A binder for this site on KhpA, an RNA-binding protein from Chloroflexota, faces two kinds of chemistry: strands lined with long, positively charged side chains, and an adjoining patch of small residues, a proline and a glutamate. The binder here is a nanobody (VHH). Nothing is measured experimentally; all structures and effects on binding are computed predictions.

Target sequence: MKELVEFIARSLVENPDAVRVKTRRSGSNLHVRVTASPEDTGRLIGRRGRTAQAIRSVVKVAGMRRGLRVTVDID

Starting nanobody: EVQLVESGGGLVQPGGSLTLSCAASGFTVSSLRMAWYRQAPGKKRELVAYIDRRGKTAYMKSVKGRFTISRDNAKNSVYLQMNSLRAEDTAVYYCAADPPNEWDDYWGQGTLVTVSS

This is the structural model for those sequences.
């Protein structure tokens, strides 16, 4: 899961080396935090939040295959 | 035990300057990515600037050219020099350290910066 989110986020930003993804599991819940350089946060969110929503949708499907409810926060 | 203690906040007029300080204990500031965040009332916390372990810096667009993050390893401290302050810079400013293999960041208590006439 962490690696999937890292791949997506690094593909979307100008500074991939600043991308950091952290995960924490609590039972069947998986929390994912994504940070990027200050200049790149807007790229991860996208216009009207559409990019962030797409990321969350992909990650939700991947989590369901593993029996996890995934929450993604983009900081 | 890790602690981060911010200082230097206050009231300043638009166009003024402030220097924020963050004194760290329990770790060496050069060993982690160090950052300043801010949170204005009713808004989400936002990343203002960071300095990585190699000393490379990055800034949010609205502060670039006005703010400078720096690190003094001898004092185990991180600073944010804020110049040409604007009303929209009014916020509580937080120092943070980002351990890459831990969920939680380390946070200070925050220091209030108010930019008003």
């Amino acid at each position: 899961m962490k690696e999937l989110v890292e791949f997506i986020a690094r593909s979307l930003v100008e500074n991939p080396d600043a991308v950091r993804v952290k995960t924490r599991r609590s039972g069947s819940n998986l929390h994912v935090r994504v940070t990027a350089s200050p200049e790149d946060t807007g790229r991860l969110i996208g216009r009207r939040g559409r990019t962030a929503q797409a990321i969350r949708s992909v990650v939700k499907v991947a989590g369901m295959r593993r029996g996890l409810r995934v929450t993604v926060d983009i900081d | 035990e890790v602690q981060l203690v911010e200082s230097g906040g206050g009231l300043v007029q638009p166009g003024g300057s402030l220097t924020l300080s963050c004194a760290a204990s329990g770790f060496t500031v050069s060993s982690l990515r160090m950052a300043w965040y801010r949170q204005a009332p009713g808004k989400k916390r936002e990343l203002v600037a960071y300095i990585d372990r190699r000393g490379k810096t990055a800034y949010m667009k609205s502060v670039k050219g006005r703010f400078t993050i720096s690190r003094d390893n001898a004092k185990n401290s991180v600073y944010l020099q804020m110049n040409s302050l604007r009303a929209e810079d009014t916020a509580v400013y937080y120092c943070a350290a980002d351990p890459p293999n831990e969920w939680d960041d380390y946070w200070g208590q925050g220091t209030l910066v108010t930019v008003s006439s």

Numbering runs sequentially along each chain, without an antibody scheme. In the starting model, the nanobody's CDR3 loop lies along the target's strands, CDR1 reaches target A18 and T35, and CDR2 and the framework cover the area around target P38. Both chains have an R33. Each mutant is made from, and compared with, the working design, meaning the best so far.

The first mutant combines D52N in CDR2 with P99V in CDR3 and is predicted to weaken binding. D52 has no stable contact with the target, while P99 forms a backbone hydrogen bond to target K22. The mutant cannot be placed reliably. Valine may loosen a loop that proline restrains, but the two substitutions cannot be separated.

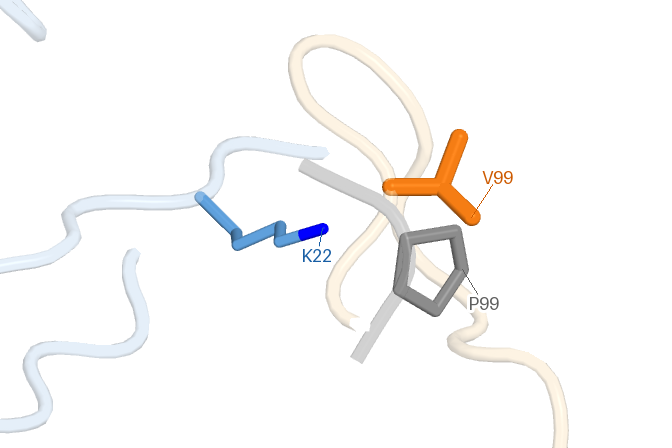
P99V beside target K22, with the old side chain gray, the new one orange and target residues blue. The close-ups each come from a single predicted structure, whose polar contacts are dashed; the discussion ignores those that don't recur across predictions.

D98Y, in CDR3, comes out far behind in the prediction. The aspartate forms salt bridges with target R20 and K22, rests against R20 and makes a backbone hydrogen bond to it. Tyrosine yields no dependable pose, plausibly because a bulky neutral ring cannot replace a compact negative charge between two basic residues.

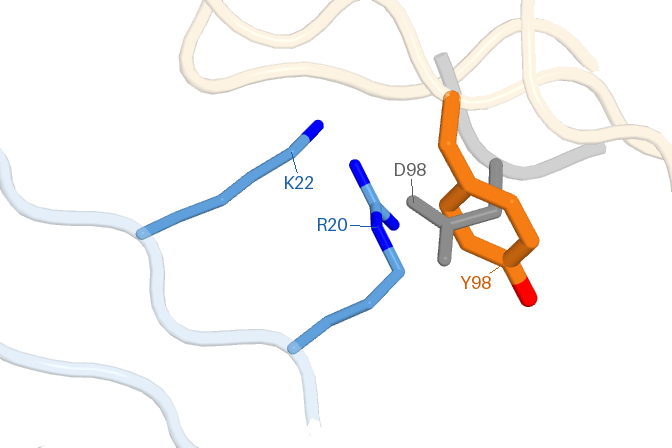
D98Y with target R20 and K22.

With R33Q in CDR1, predicted affinity is much lower. Binder R33 hydrogen-bonds to target T35 and the backbone of target A18, despite lying near the positive charge of target R20. Glutamine removes that potential repulsion but may be too short to make both bonds. Its placement is too uncertain to confirm this.

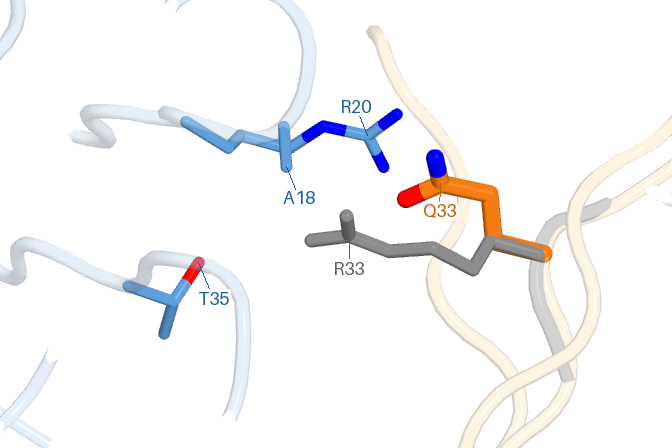
Binder R33Q, laid onto the working design's pose, with target A18, R20 and T35.

Pairing R33Q with E102Q in CDR3 is expected to hurt. Binder R33's hydrogen bonds are again at stake, along with the backbone bond from E102 to target K22, and no reliable pose emerges. The setback is smaller than for R33Q alone, which hints that E102Q offsets part of the cost.

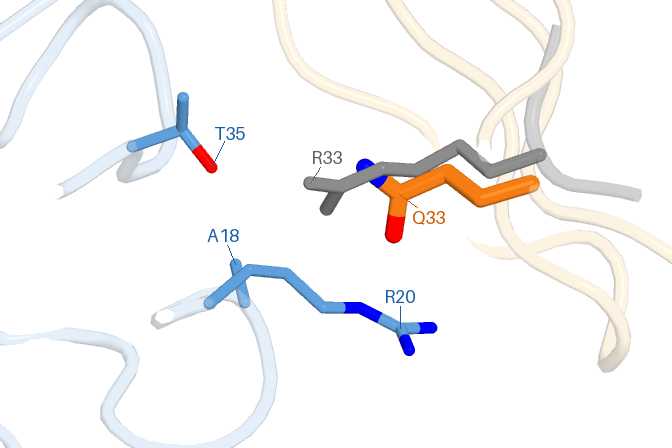
The R33Q substitution of the double mutant, near target A18, R20 and T35.

D105E, in CDR3, leaves predicted affinity about the same. D105 forms salt bridges with target K22 and R33, whereas the longer glutamate only grazes them. These bridges may contribute little overall, as often happens when water competes for the charges. The working design keeps aspartate.

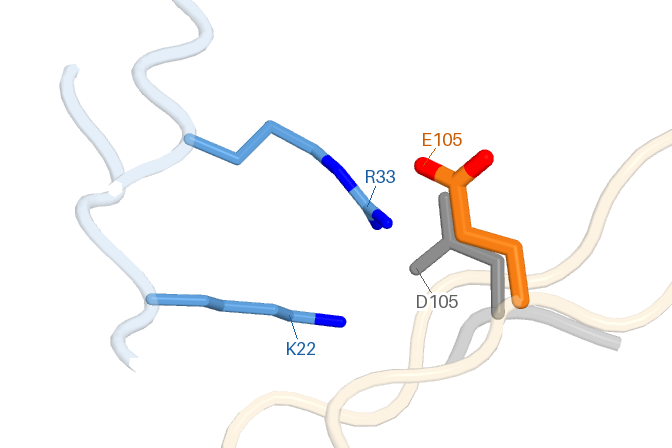
D105E with target K22 and R33.

Predicted affinity decreases sharply with P99M and E102W together. Both original CDR3 residues make backbone hydrogen bonds to target K22, and the mutant has no trustworthy pose. Such bonds depend on loop shape, which losing proline and adding two large side chains could disturb.

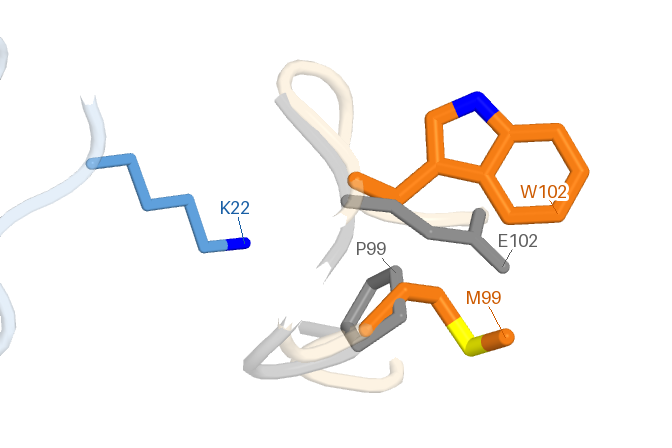
P99M and E102W around target K22.

The CDR3 pair P99V and P100R is predicted to weaken binding greatly. In the working design, P99 bonds to target K22 and P100 lies against target R20; the mutant's contacts cannot be established. Removing both prolines probably frees the loop, and the new arginine may also be repelled by the basic strand.

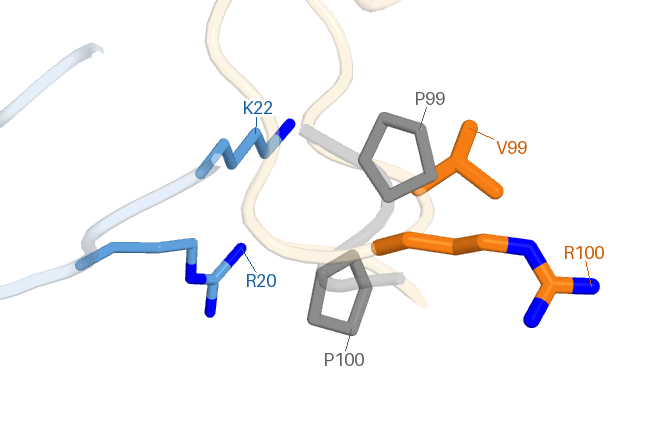
P99V and P100R, laid onto the working design's pose, with target R20 and K22.

D105Y comes out roughly level in the prediction and is not kept. The salt bridges give way to faint contact with target K22, R33 and T35, and binder Y50 stops packing against target A18. Together with D105E, this suggests that position 105 tolerates change and does not need its charge.

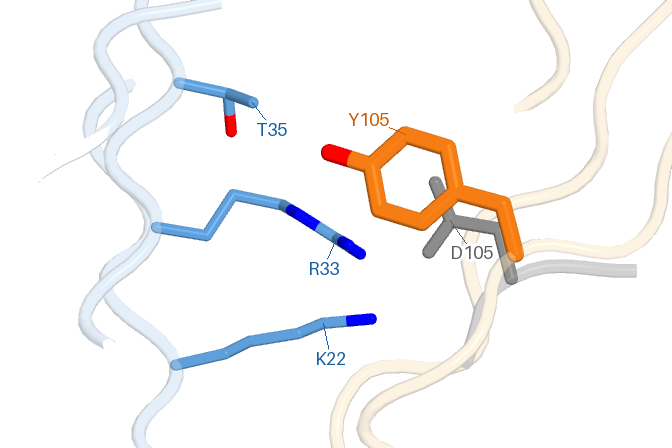
D105Y with target K22, R33 and T35.

Y50W in CDR2 with D104Y in CDR3 is predicted to strengthen binding. Tryptophan keeps Y50's packing against target A18, S37 and P38 and extends it to A36, as might be expected of a broader ring over small residues. D104 has no lasting contact, but Y104 reaches target R24 with a hydrogen bond. Either substitution or both could be responsible, and both enter the working design.

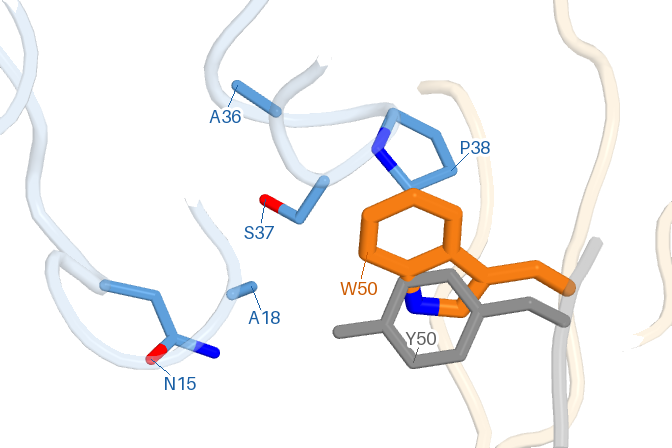
Y50W with target N15, A18, A36, S37 and P38.

For P99S plus Y104W, predicted affinity is lower. Serine preserves the backbone bond to target K22, but neighbouring binder D98 loses its backbone bond to target R20, perhaps through a shift in the loop. W104 lacks tyrosine's hydroxyl and only brushes target R24, where Y104 makes a hydrogen bond. Either loss could account for the result.

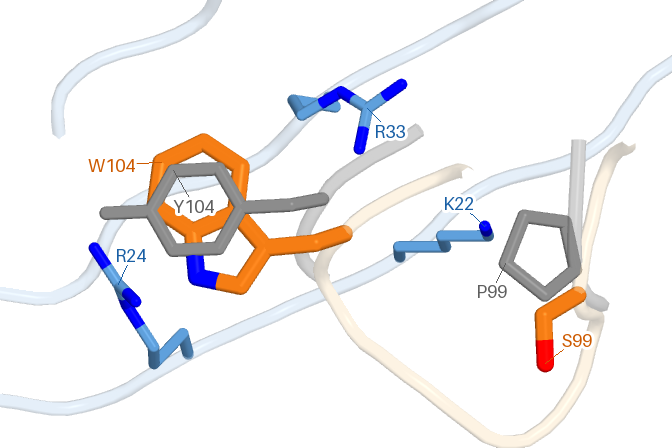
P99S and Y104W with target K22, R24 and R33.

E102Q on its own is expected to help, and it joins the working design. Glutamate and glutamine make the same backbone hydrogen bond to target K22, so the contacts do not explain the gain. The result does show that a basic surface need not favor an acid at every nearby position.

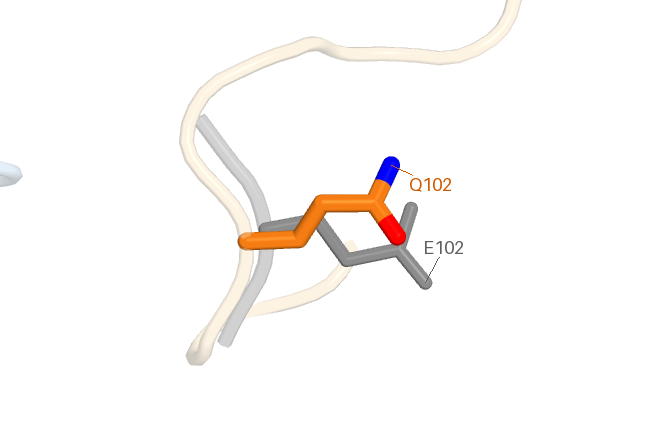
E102Q, with no target residue close enough to be drawn.

A mutant carrying Y59G in CDR2 and Y104V in CDR3 comes out far behind in the prediction. Y59's light contact with target P38 and E39 disappears. Valine gives up the hydrogen bond to target R24 and merely skims target K22, while binder R33 gains packing against target R20. The lost bond may matter, and glycine may also destabilize the nanobody's own structure.

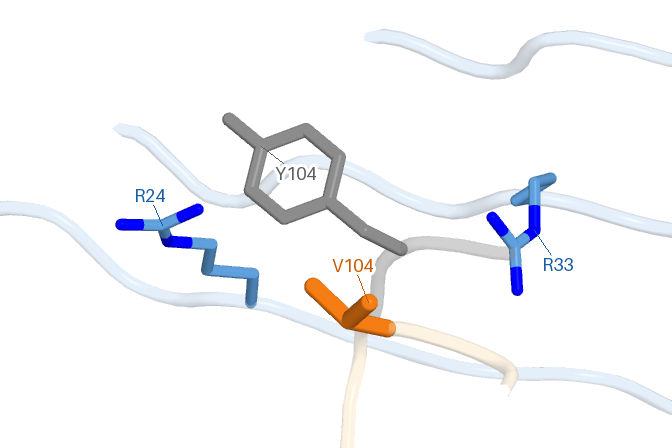
Y104V with target R24 and R33.

Predicted affinity decreases when R33L is combined with A58P in CDR2. Leucine packs against target R20 but cannot make arginine's hydrogen bonds to target A18 and T35, and binder D98 and P100 both lose their packing against R20. Proline touches target P38 just as alanine does. The contacts point toward position 33, though backbone strain from proline cannot be excluded.

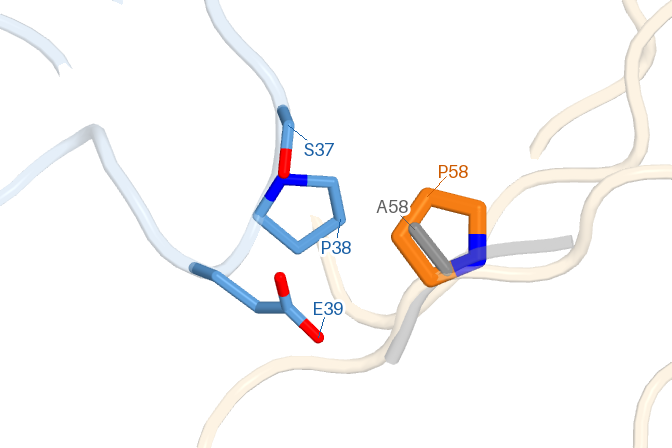
A58P with target S37, P38 and E39.

R33Q, now in a working design containing W50, Q102 and Y104, is expected to hurt badly. Without the arginine that bonds to target A18 and T35, the nanobody again finds no convincing pose. The gains elsewhere apparently do not relieve its dependence on this residue.

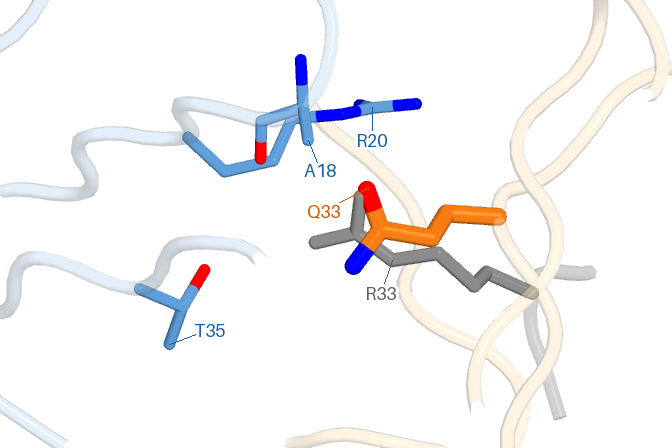
Binder R33Q in the updated design, with target A18, R20 and T35.

A58L is predicted to weaken binding. Alanine sits against target P38, whereas leucine meets target N15 and A18. Binder K61 gains contact with target E39, but binder W50 loses its packing against target A36, S37 and P38. The larger side chain seems to make its own contacts at the tryptophan's expense.

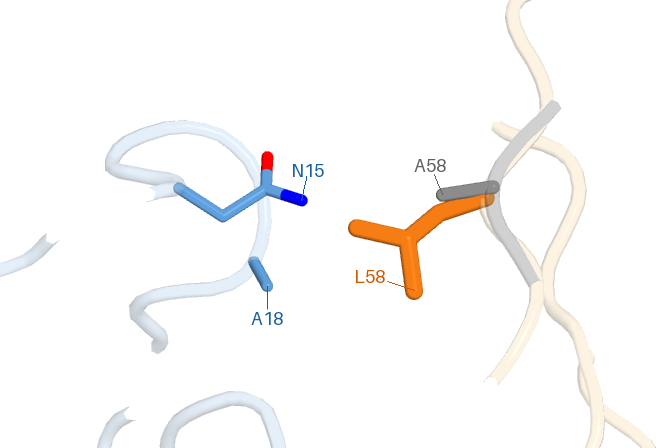
A58L with target N15 and A18, the old binder laid onto the new pose.

With D98E, predicted affinity is lower. Glutamate retains packing and a salt bridge with target R20, but the bridge to target K22 and the backbone bond to R20 are gone, and the nanobody sits differently. Since the charge is unchanged, the extra methylene probably spoils the geometry that lets aspartate engage both residues.

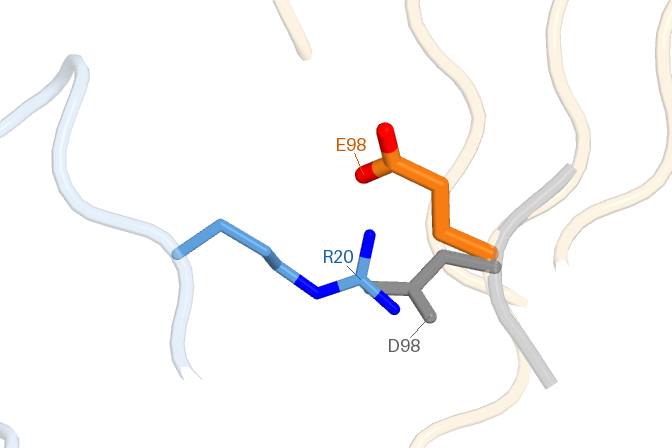
D98E with target R20, the old binder laid onto the new pose.

W103F, in CDR3, comes out ahead in the prediction and is carried forward. Phenylalanine keeps tryptophan's packing against target K22, T23, R24, H31 and R33, as well as the backbone hydrogen bond to target R33. Contact with target V32 is lost, as is binder P100's packing against target R20. The smaller ring may fit more easily among the long side chains, but the contacts alone do not explain the improvement.

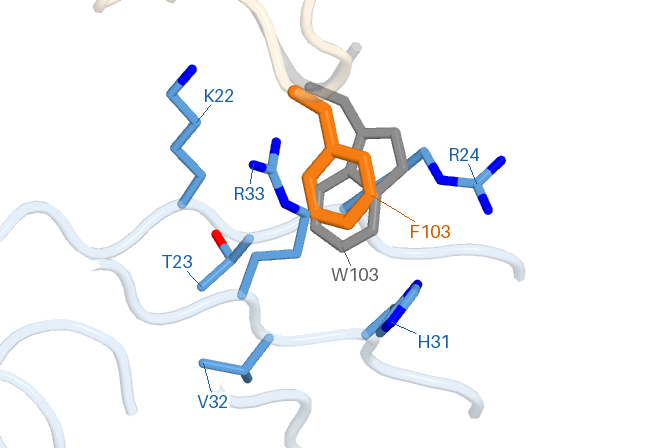
W103F with target K22, T23, R24, H31, V32 and R33.

The best design overall carries Y50W, E102Q, W103F and D104Y. Its predicted affinity is far higher than that of the starting nanobody, and its interface is modelled with moderate confidence.

Final nanobody: EVQLVESGGGLVQPGGSLTLSCAASGFTVSSLRMAWYRQAPGKKRELVAWIDRRGKTAYMKSVKGRFTISRDNAKNSVYLQMNSLRAEDTAVYYCAADPPNQFYDYWGQGTLVTVSS

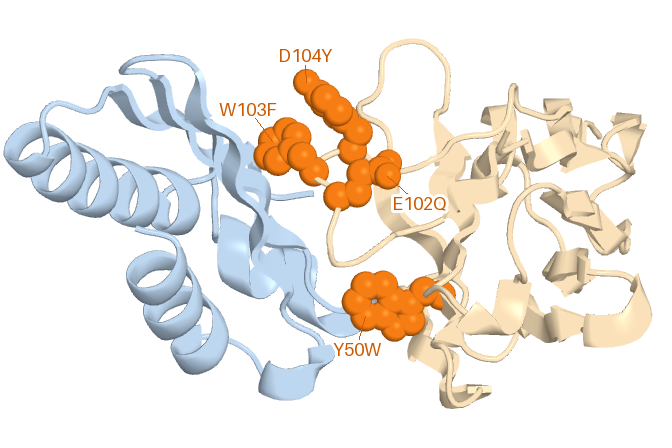
The whole final complex, with the target pale blue, the binder pale orange and side chains that differ from the start as orange spheres.

Against this target, the predictions favor precisely placed polar residues with aromatic packing on either side. Binder position 98 is best served by aspartate, which bridges target R20 and K22, and binder position 33 by arginine, which bonds to target A18 and T35. Along the strands, they favor neutral glutamine over glutamate at 102, phenylalanine over tryptophan at 103, and a tyrosine at 104 that reaches target R24. Proline at 99 appears worth keeping, although it is only ever replaced alongside another substitution.

Around target P38, the favored arrangement is a broad aromatic at binder position 50 and a small alanine at 58, with the caveat that the gain from W50 is never separated from that of Y104. Framework L47 also packs against target P38, and framework K64 forms a salt bridge with target E39, but neither is tested. Binder position 105 is permissive despite its salt bridges. The predictions argue against lengthening or neutralizing D98, shortening binder R33, adding bulk at 58, or stripping CDR3 of its prolines.